# Reading a nanobody interface on a PIN-family toxin, one trial at a time

The target is a putative toxin-antitoxin system toxin component of the PIN family, from Candidatus Amesbacteria; the sequence shown may be one domain of it.

Target sequence: MARVAIDSNVFVSALLFGGKPSACLKLVYEQEIIGITSDPVISETLDVLAKKFKFAIGQLEETRKLIEKNFIKVYPSITLNVSRDPDDNRILETALAGKCEFIITGDTDLLTLKKFKSILILTPSDFLKPLTDTA

Starting nanobody (VHH) sequence: EVQLVESGGGQVETGGSLRLSCQASGSTSDIEGMAWFRQRPGKEREFVATISIEDDFTTYGSSVKGRFTISRDNAKSTVYLQMNSLKPEDTAVYYCYAKLEDSESWGQGTQVTVSS

The two are predicted to dock like this:
Amino acid sequence: MARVAIDSNVFVSALLFGGKPSACLKLVYEQEIIGITSDPVISETLDVLAKKFKFAIGQLEETRKLIEKNFIKVYPSITLNVSRDPDDNRILETALAGKCEFIITGDTDLLTLKKFKSILILTPSDFLKPLTDTA
Amino acid sequence: EVQLVESGGGQVETGGSLRLSCQASGSTSDIEGMAWFRQRPGKEREFVATISIEDDFTTYGSSVKGRFTISRDNAKSTVYLQMNSLKPEDTAVYYCYAKLEDSESWGQGTQVTVSS
Repeated sequence: MARVAIDSNVFVSALLFGGKPSACLKLVYEQEIIGITSDPVISETLDVLAKKFKFAIGQLEETRKLIEKNFIKVYPSITLNVSRDPDDNRILETALAGKCEFIITGDTDLLTLKKFKSILILTPSDFLKPLTDTA
Repeated sequence: EVQLVESGGGQVETGGSLRLSCQASGSTSDIEGMAWFRQRPGKEREFVATISIEDDFTTYGSSVKGRFTISRDNAKSTVYLQMNSLKPEDTAVYYCYAKLEDSESWGQGTQVTVSS
């Protein structure tokens, strides 16, 4: 069963806009893939929802509980400096600690890496494709 | 490089209805989703409703759920907010919002005033 780390921007997009980001989360909720997260990723997700989208405290707590209920939380012991954006390093650290096969993100800086060690970096759309040669 | 223009605001009585429109122009094929926010007098800007471009998935703020409906025109980059059963506390400037992959855009806002 695939182990995936989901970036904060995908959580935010899923909760606000649904679509392919939401379909990725649904796979975790239905236990078709194993979702991996960490406190920094959860905190960034909640910060964006609170500060930019003005989620009420109750909505933030519901979001936190939903993520923690459905995702395995890891506690990275290694600090990376691969990206100049600290938040990008947090998702990389999370994926390493969780032994993930995939990172699902909408962040173009991470996507240009394509791969970090053995971890593939994909958009929600690319992750959900059955095969590259299937229309 | 997306521009958003809201319209449809105005005055309405308590219990009445209004329909807001937001037309997007520019690099509209890059839009992942659109939303409405509002800023009530003396308050911070708050979330009202979202719609995804791909499958029209919608989400609503708790204070408007069941009364407001967000929708869009599939052939055009236009998003609507149907506001029913309006209350004085719905009085606000309503802003259109577009989320792109690595950026965002805000409209200038349209005033909605709900009288007692």

Every structure here, and every verdict on binding, is computed rather than measured. Residues are numbered sequentially along each chain, not by an antibody scheme.

## CDR2 and CDR3 over F17

Trial 1 pairs S52→K in CDR2 with K99→G in CDR3, made in the starting nanobody, which is the first parent sequence. Both original residues rest against the target's F17, a helix residue. The S52→K, K99→G variant is set against the parent sequence, and its binding to the target is predicted to be inferior. The parent sequence is unchanged. No reliable pose emerges for the variant, so its new contacts cannot be read. One plausible reason is that glycine, having no side chain, gives up the contact K99 made with F17.

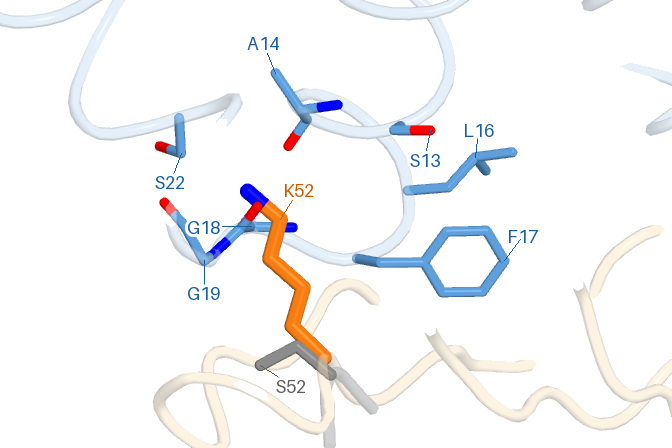
Close-up of S52→K, laid onto the earlier design's pose, with the old side chain in gray, the new one in orange and target residues including S13, L16 and F17 in blue. Dashes in these pictures mark polar contacts in a single prediction; the description keeps to bonds found in a majority of the models.

Trial 2 combines A35→I, at the end of CDR1, with T50→Q, at the start of CDR2. In the parent sequence, A35 makes only a marginal contact with the target's F17. T50 does more: its side chain hydrogen-bonds to the backbone of the target's L16 and lies against L16 and F17. If A35→I and T50→Q go ahead, the parent sequence is predicted to be the better binder of the target, so neither is kept. The variant's pose is too uncertain to show what replaces those contacts. Both new side chains are larger than the old ones, and crowding near F17 is a reasonable suspicion.

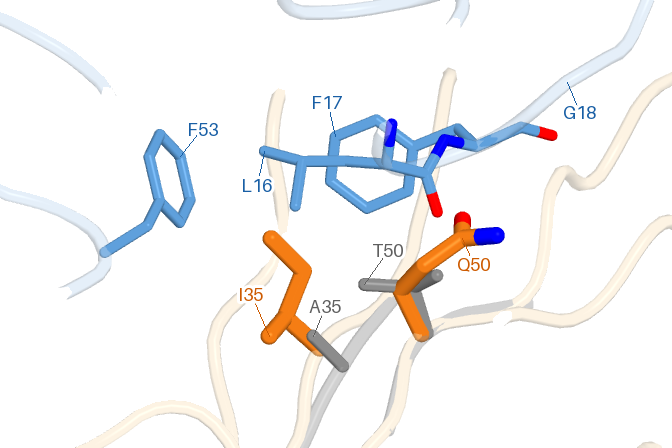
Close-up of T50→Q and A35→I, laid onto the earlier design's pose, with target residues L16, F17, G18 and F53.

Trial 3 makes T50→Q again, now alongside E104→D in CDR3. T50 has the L16 and F17 contacts just described, while E104 forms a salt bridge with the target's K52. Taken as a pair, T50→Q and E104→D appear, by prediction, to disfavor binding. The parent sequence carries on. Again the modelled pose is not dependable. Aspartate keeps the negative charge of glutamate but is shorter, so it may reach K52 less well; the pair does not show how much of the loss belongs to either position.

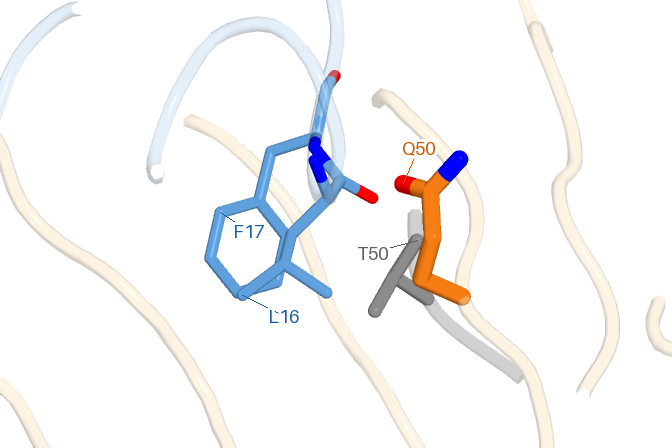
Close-up of T50→Q, with target residues L16 and F17.

Trial 4 tests E32→L in CDR1 with S52→F in CDR2. E32 makes a slight contact with the target's S13, and S52 sits against F17. The E32→L, S52→F variant is predicted to engage the target less strongly than the parent sequence does, and it is set aside. No trustworthy set of new contacts comes with it. Phenylalanine might be expected to pair well with F17, but it is far bulkier than serine, and position 52 may lack the room.

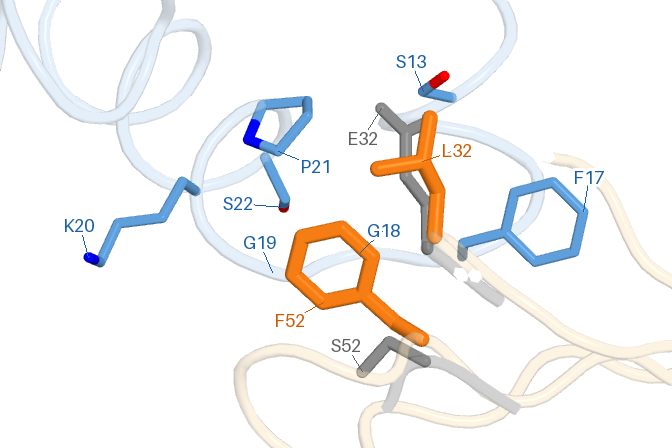
Close-up of S52→F and E32→L, laid onto the earlier design's pose, with target residues including S13, F17 and P21.

## CDR1 near S13, CDR3 near T108

Trial 5 pairs E32→Y in CDR1 with D102→R in CDR3. Both original residues are acidic and have only glancing contact with the target: E32 with S13, D102 with T108. The E32→Y, D102→R variant is set against the parent sequence, and its binding to the target is predicted to be superior. Both substitutions are carried forward into a new parent sequence. In the model, Y32 now lies against the target's F17 and P21, and R102 against L111 and T123. Both new side chains are larger, which probably lets them cover target surface that the acids left exposed. The pair does not show which matters more.

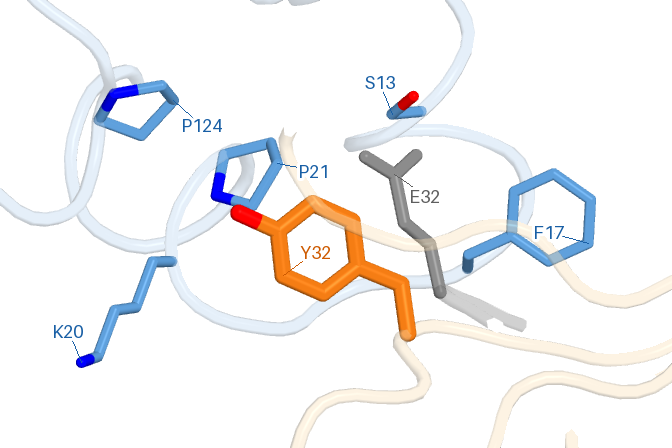
Close-up of E32→Y, with target residues including S13, F17 and P21.

Trial 6 joins T50→S in CDR2 to Y97→K in CDR3. In the new parent sequence, T50 and Y97 both rest on the target's F17. If T50→S and Y97→K go ahead, the parent sequence is predicted to be the better binder of the target, and it stays in place. S50 keeps the F17 contact and hydrogen-bonds through its side chain to the backbone of L16, whereas K97 has no lasting contact. Elsewhere, A35 gains a contact with F17 and R102 a salt bridge with the target's D126. The likelier weak point is therefore K97, which replaces an aromatic ring with a flexible charged chain, though the pairing leaves this unproven.

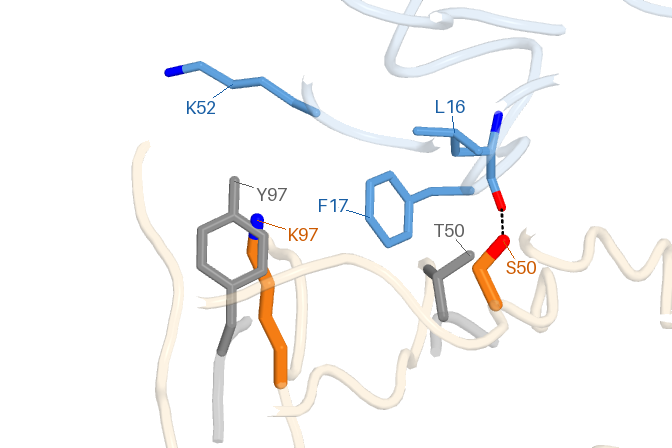
Close-up of T50→S and Y97→K, with target residues L16, F17 and K52.

## Around F17, from all three loops

Trial 7 combines D56→G in CDR2 with K99→D in CDR3. D56 has no lasting contact with the target; K99 lies against F17. Taken as a pair, D56→G and K99→D appear, by prediction, to favor binding, and both enter the parent sequence. G56 is as free of contacts as D56 was. D99 keeps the touch on F17 and adds a hydrogen bond to the target's S13. That added polar contact is a sensible reason for the gain, although a contribution from D56→G cannot be excluded.

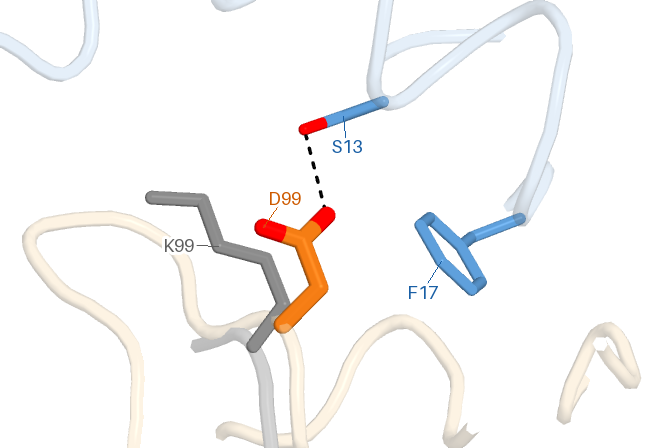
Close-up of K99→D, with target residues S13 and F17.

Trial 8 puts back two of the starting residues, with Y32→E in CDR1 and D99→K in CDR3. In the current parent sequence, Y32 rests on the target's S13 and P21, while D99 hydrogen-bonds to S13 and touches F17. The Y32→E, D99→K variant is predicted to engage the target less strongly than the parent sequence does, so the parent keeps Y32 and D99. E32 retains only the P21 contact, and K99 only the one with F17. The lost contacts with S13, including the hydrogen bond, fit the result, but the two positions are not separated.

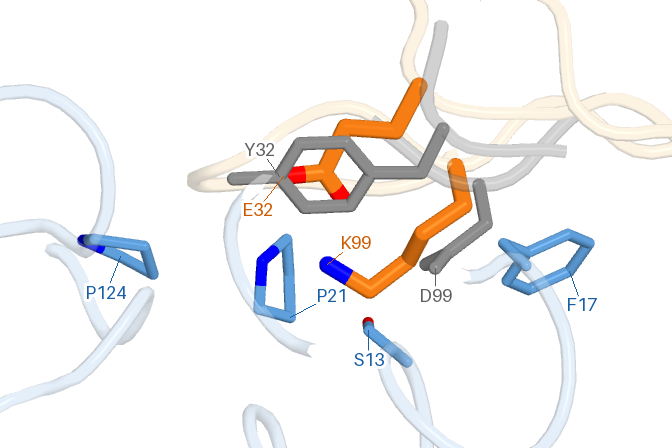
Close-up of Y32→E and D99→K, with target residues S13, F17, P21 and P124.

Trial 9 introduces G33→H in CDR1 and S52→L in CDR2. G33 has slight contact with the target's F17, and the side chain of S52 hydrogen-bonds to the backbone of F17. The G33→H, S52→L variant is set against the parent sequence, and its binding to the target is predicted to be far inferior. Neither substitution is kept. The model offers no dependable new contacts. Leucine cannot make the hydrogen bond that serine makes, and that loss may contribute, alongside whatever the bulk of histidine does at a glycine position.

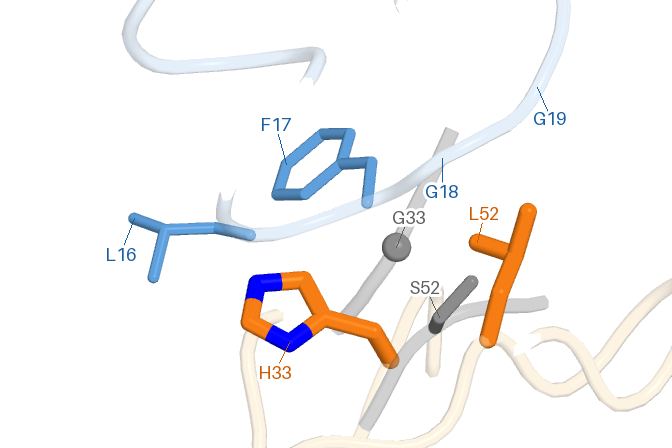
Close-up of S52→L and G33→H, with target residues L16, F17, G18 and G19.

Trial 10 changes two CDR3 residues, Y97→V and D99→N. Y97 lies over the target's F17 and K52; D99 hydrogen-bonds to S13 and touches F17. If Y97→V and D99→N go ahead, the parent sequence is predicted to be by far the better binder of the target, and it is retained. The variant has no pose firm enough to interpret. Valine lacks the aromatic ring of tyrosine, and asparagine lacks the negative charge of aspartate; either loss could matter, and this trial cannot apportion them.

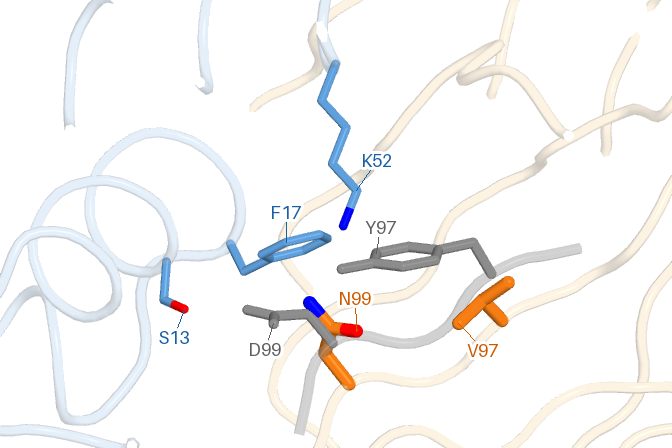
Close-up of D99→N and Y97→V, with target residues S13, F17 and K52.

## The rim at T123 and S125

Trial 11 pairs G33→D in CDR1 with E101→H in CDR3. G33 only grazes the target's F17. E101 is much busier: its side chain hydrogen-bonds to T123 and S125, including the backbone of S125, and it also lies against T123 and P124. Taken as a pair, G33→D and E101→H appear, by prediction, to disfavor binding strongly. The parent sequence is unchanged. New contacts cannot be assigned with any confidence. Losing the acidic side chain of E101 from its hydrogen bonds is the most economical explanation, but G33→D may also contribute.

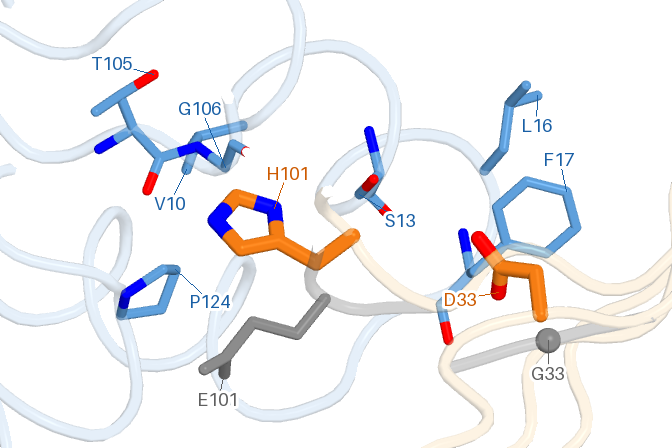
Close-up of E101→H and G33→D, laid onto the earlier design's pose, with target residues including F17, G106 and P124.

Trial 12 changes neighbors in CDR3, E101→R and R102→D. E101 holds T123, P124 and S125 as before, and R102 rests on the target's L111. The E101→R, R102→D variant is predicted to engage the target far less strongly than the parent sequence does, and it is dropped. R101 has only faint contact with G106 and T123. D102 gains a hydrogen bond to T108 and lies against it, while Y32 loses its contact with P21. The new T108 bond evidently does not compensate in the prediction, perhaps because arginine, with its opposite charge, cannot replace E101's hydrogen bonds.

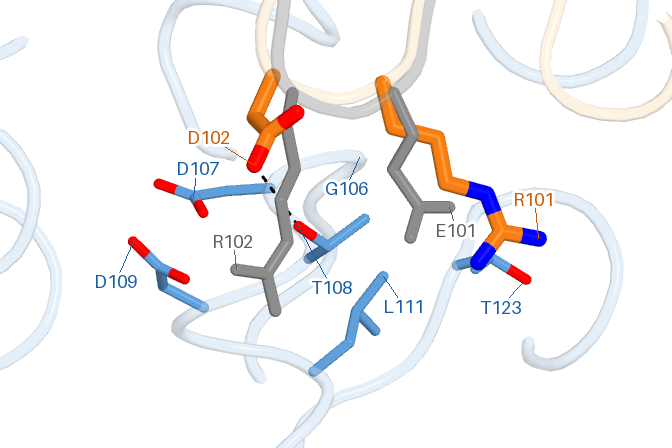
Close-up of E101→R and R102→D, with the old binder laid onto the new pose and target residues including G106, T108, L111 and T123.

Trial 13 makes two nearby CDR3 residues smaller, L100→A and S103→G. Neither L100 nor S103 has a lasting contact with the target. The L100→A, S103→G variant is set against the parent sequence, and its binding to the target is predicted to be far superior. Both substitutions are carried forward. A100 still makes no lasting contact, and G103 merely grazes the target's G106. These contacts do not explain so large a predicted gain. Smaller residues may let the loop settle more comfortably, but that is conjecture.

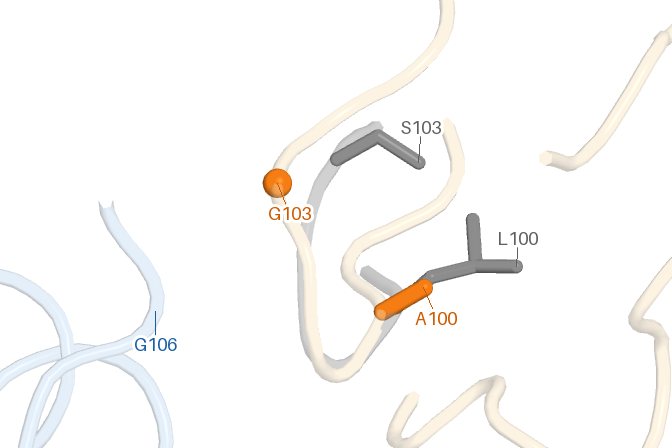
Close-up of S103→G and L100→A, with target residue G106.

Trial 14 combines D99→T and R102→S, both in CDR3. D99 hydrogen-bonds to the target's S13 and touches F17; R102 has light contacts with G106, T108, L111 and T123. If D99→T and R102→S go ahead, the parent sequence is predicted to be by far the better binder of the target, and it remains the reference. The variant's pose is not reliable enough to read. Both charged side chains give way to smaller neutral ones, which probably costs contact on both sides of the loop.

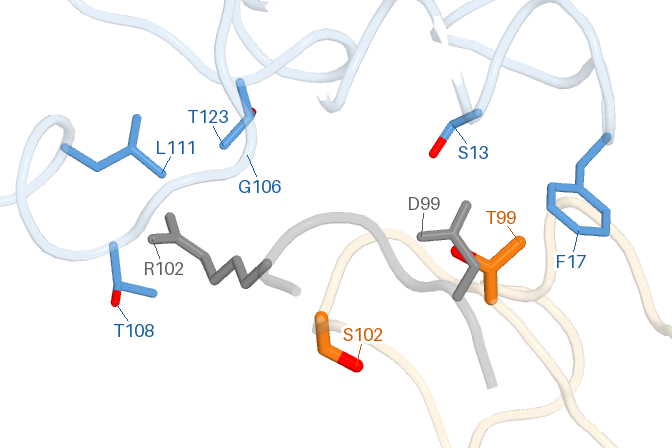
Close-up of D99→T and R102→S, with target residues including S13, F17, T108 and L111.

## CDR2 near G19, and back to the rim

Trial 15 pairs I53→F with E54→S, adjacent positions in CDR2. I53 has no lasting contact with the target, and E54 only brushes G19, a loop residue. Taken as a pair, I53→F and E54→S appear, by prediction, to be binding-neutral, and the parent sequence is kept. F53 is as uninvolved as I53. S54 gains a side-chain hydrogen bond to the backbone of the target's F17, yet this brings no predicted advantage. The contacts do not say why.

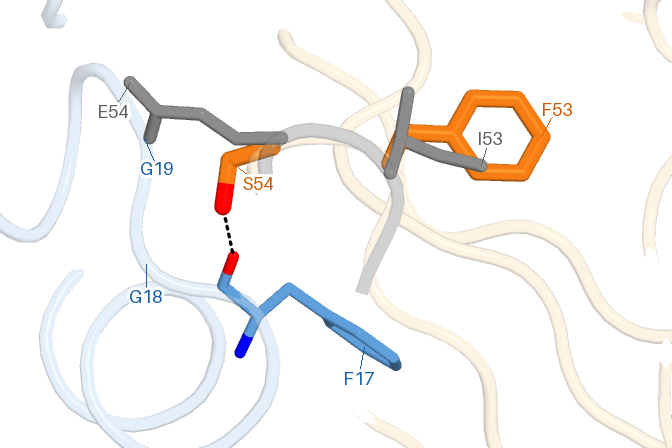
Close-up of E54→S and I53→F, with target residues F17, G18 and G19.

Trial 16 repeats E54→S, this time with T28→V in CDR1. T28 does not touch the target steadily, and E54 has the same faint contact with G19. The T28→V, E54→S variant is predicted to engage the target about as strongly as the parent sequence does, and the parent again stays. V28 makes no steady contact, and S54 lightly touches F17 and G19. With so little contact before or after, a neutral prediction is unsurprising.

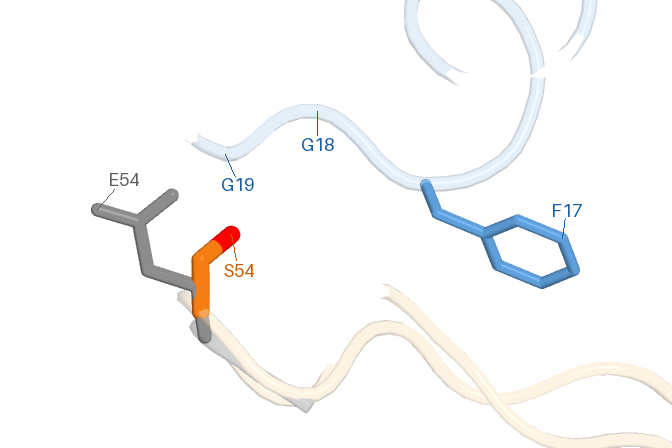
Close-up of E54→S, with target residues F17, G18 and G19.

Trial 17 sets S52→N in CDR2 beside E101→I in CDR3. The side chain of S52 hydrogen-bonds to the backbone of the target's F17 and lies against F17; E101 hydrogen-bonds to T123 and S125 and rests on both. The S52→N, E101→I variant is set against the parent sequence, and its binding to the target is predicted to be far inferior. Neither substitution is adopted. N52 keeps both kinds of contact with F17, but I101 only grazes G106 and T123. The whole pose also shifts: A35 now touches F17, E44 forms a salt bridge with the target's K54, and Y32 loses S13. Isoleucine cannot form E101's side-chain hydrogen bonds, so the loss more likely lies there, though the pair does not isolate it.

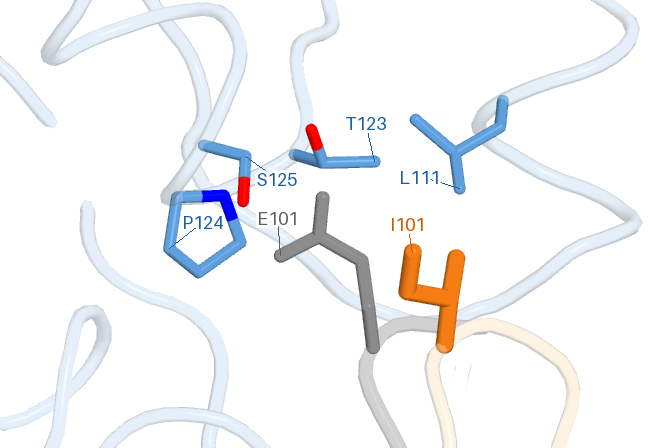
Close-up of E101→I, with target residues L111, T123, P124 and S125.

The run ends here, and the parent sequence left standing is the one from trial 13. It differs from the starting nanobody by E32→Y, D56→G, K99→D, L100→A, D102→R and S103→G, and is predicted to bind far better.

Final sequence: EVQLVESGGGQVETGGSLRLSCQASGSTSDIYGMAWFRQRPGKEREFVATISIEDGFTTYGSSVKGRFTISRDNAKSTVYLQMNSLKPEDTAVYYCYADAERGESWGQGTQVTVSS

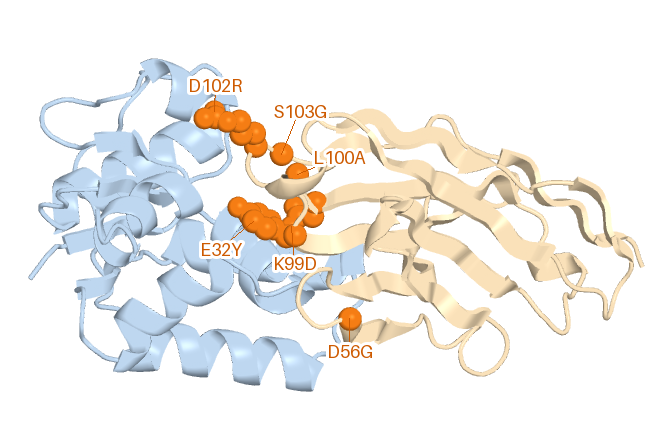
The whole final complex, with the target in pale blue, the binder in pale orange and the side chains that differ from the start as orange spheres.

## What this target wants from a binder

The predictions favor a binder that surrounds the target's F17 and anchors itself at both ends of CDR3. Beneath F17 and F53, the binder's T50 and Y97 supply contact, with framework residues F37 and F47 against F53. At position 50 a small hydroxyl residue looks suitable: glutamine loses in both its trials, while serine keeps the contacts in a losing pair. At 97 the aromatic ring looks worth keeping, since lysine and valine both sit in losing pairs. F37 and F47 are never varied.

Position 52 favors small, polar serine. Lysine, phenylalanine and leucine all appear in losing variants; asparagine does too, but it keeps serine's contacts, so its own effect is unclear.

In CDR3, an acid at 99 can hydrogen-bond to the target's S13, and every replacement of D99 comes with a predicted loss. E101 is the clearest anchor on the T123 and S125 side: histidine, arginine and isoleucine each accompany a large predicted loss. E104 pairs with the positive charge of K52, and shortening it to aspartate is a doubtful move. Arginine at 102 is favored over the aspartate and serine tried there, though always in company with another change.

In CDR1, tyrosine at 32 suits the S13 and P21 surface, and glycine at 33 is best left alone on present evidence. Small residues at 100 and 103 are favored as a pair, for reasons the contacts do not reveal. Position 54 appears tolerant.

What to avoid, on these predictions, is bulk at 50 and 52, loss of the ring at 97, and loss of the acids at 99 and 101. Because every trial changes two positions at once, these remain leanings about single residues, not proofs.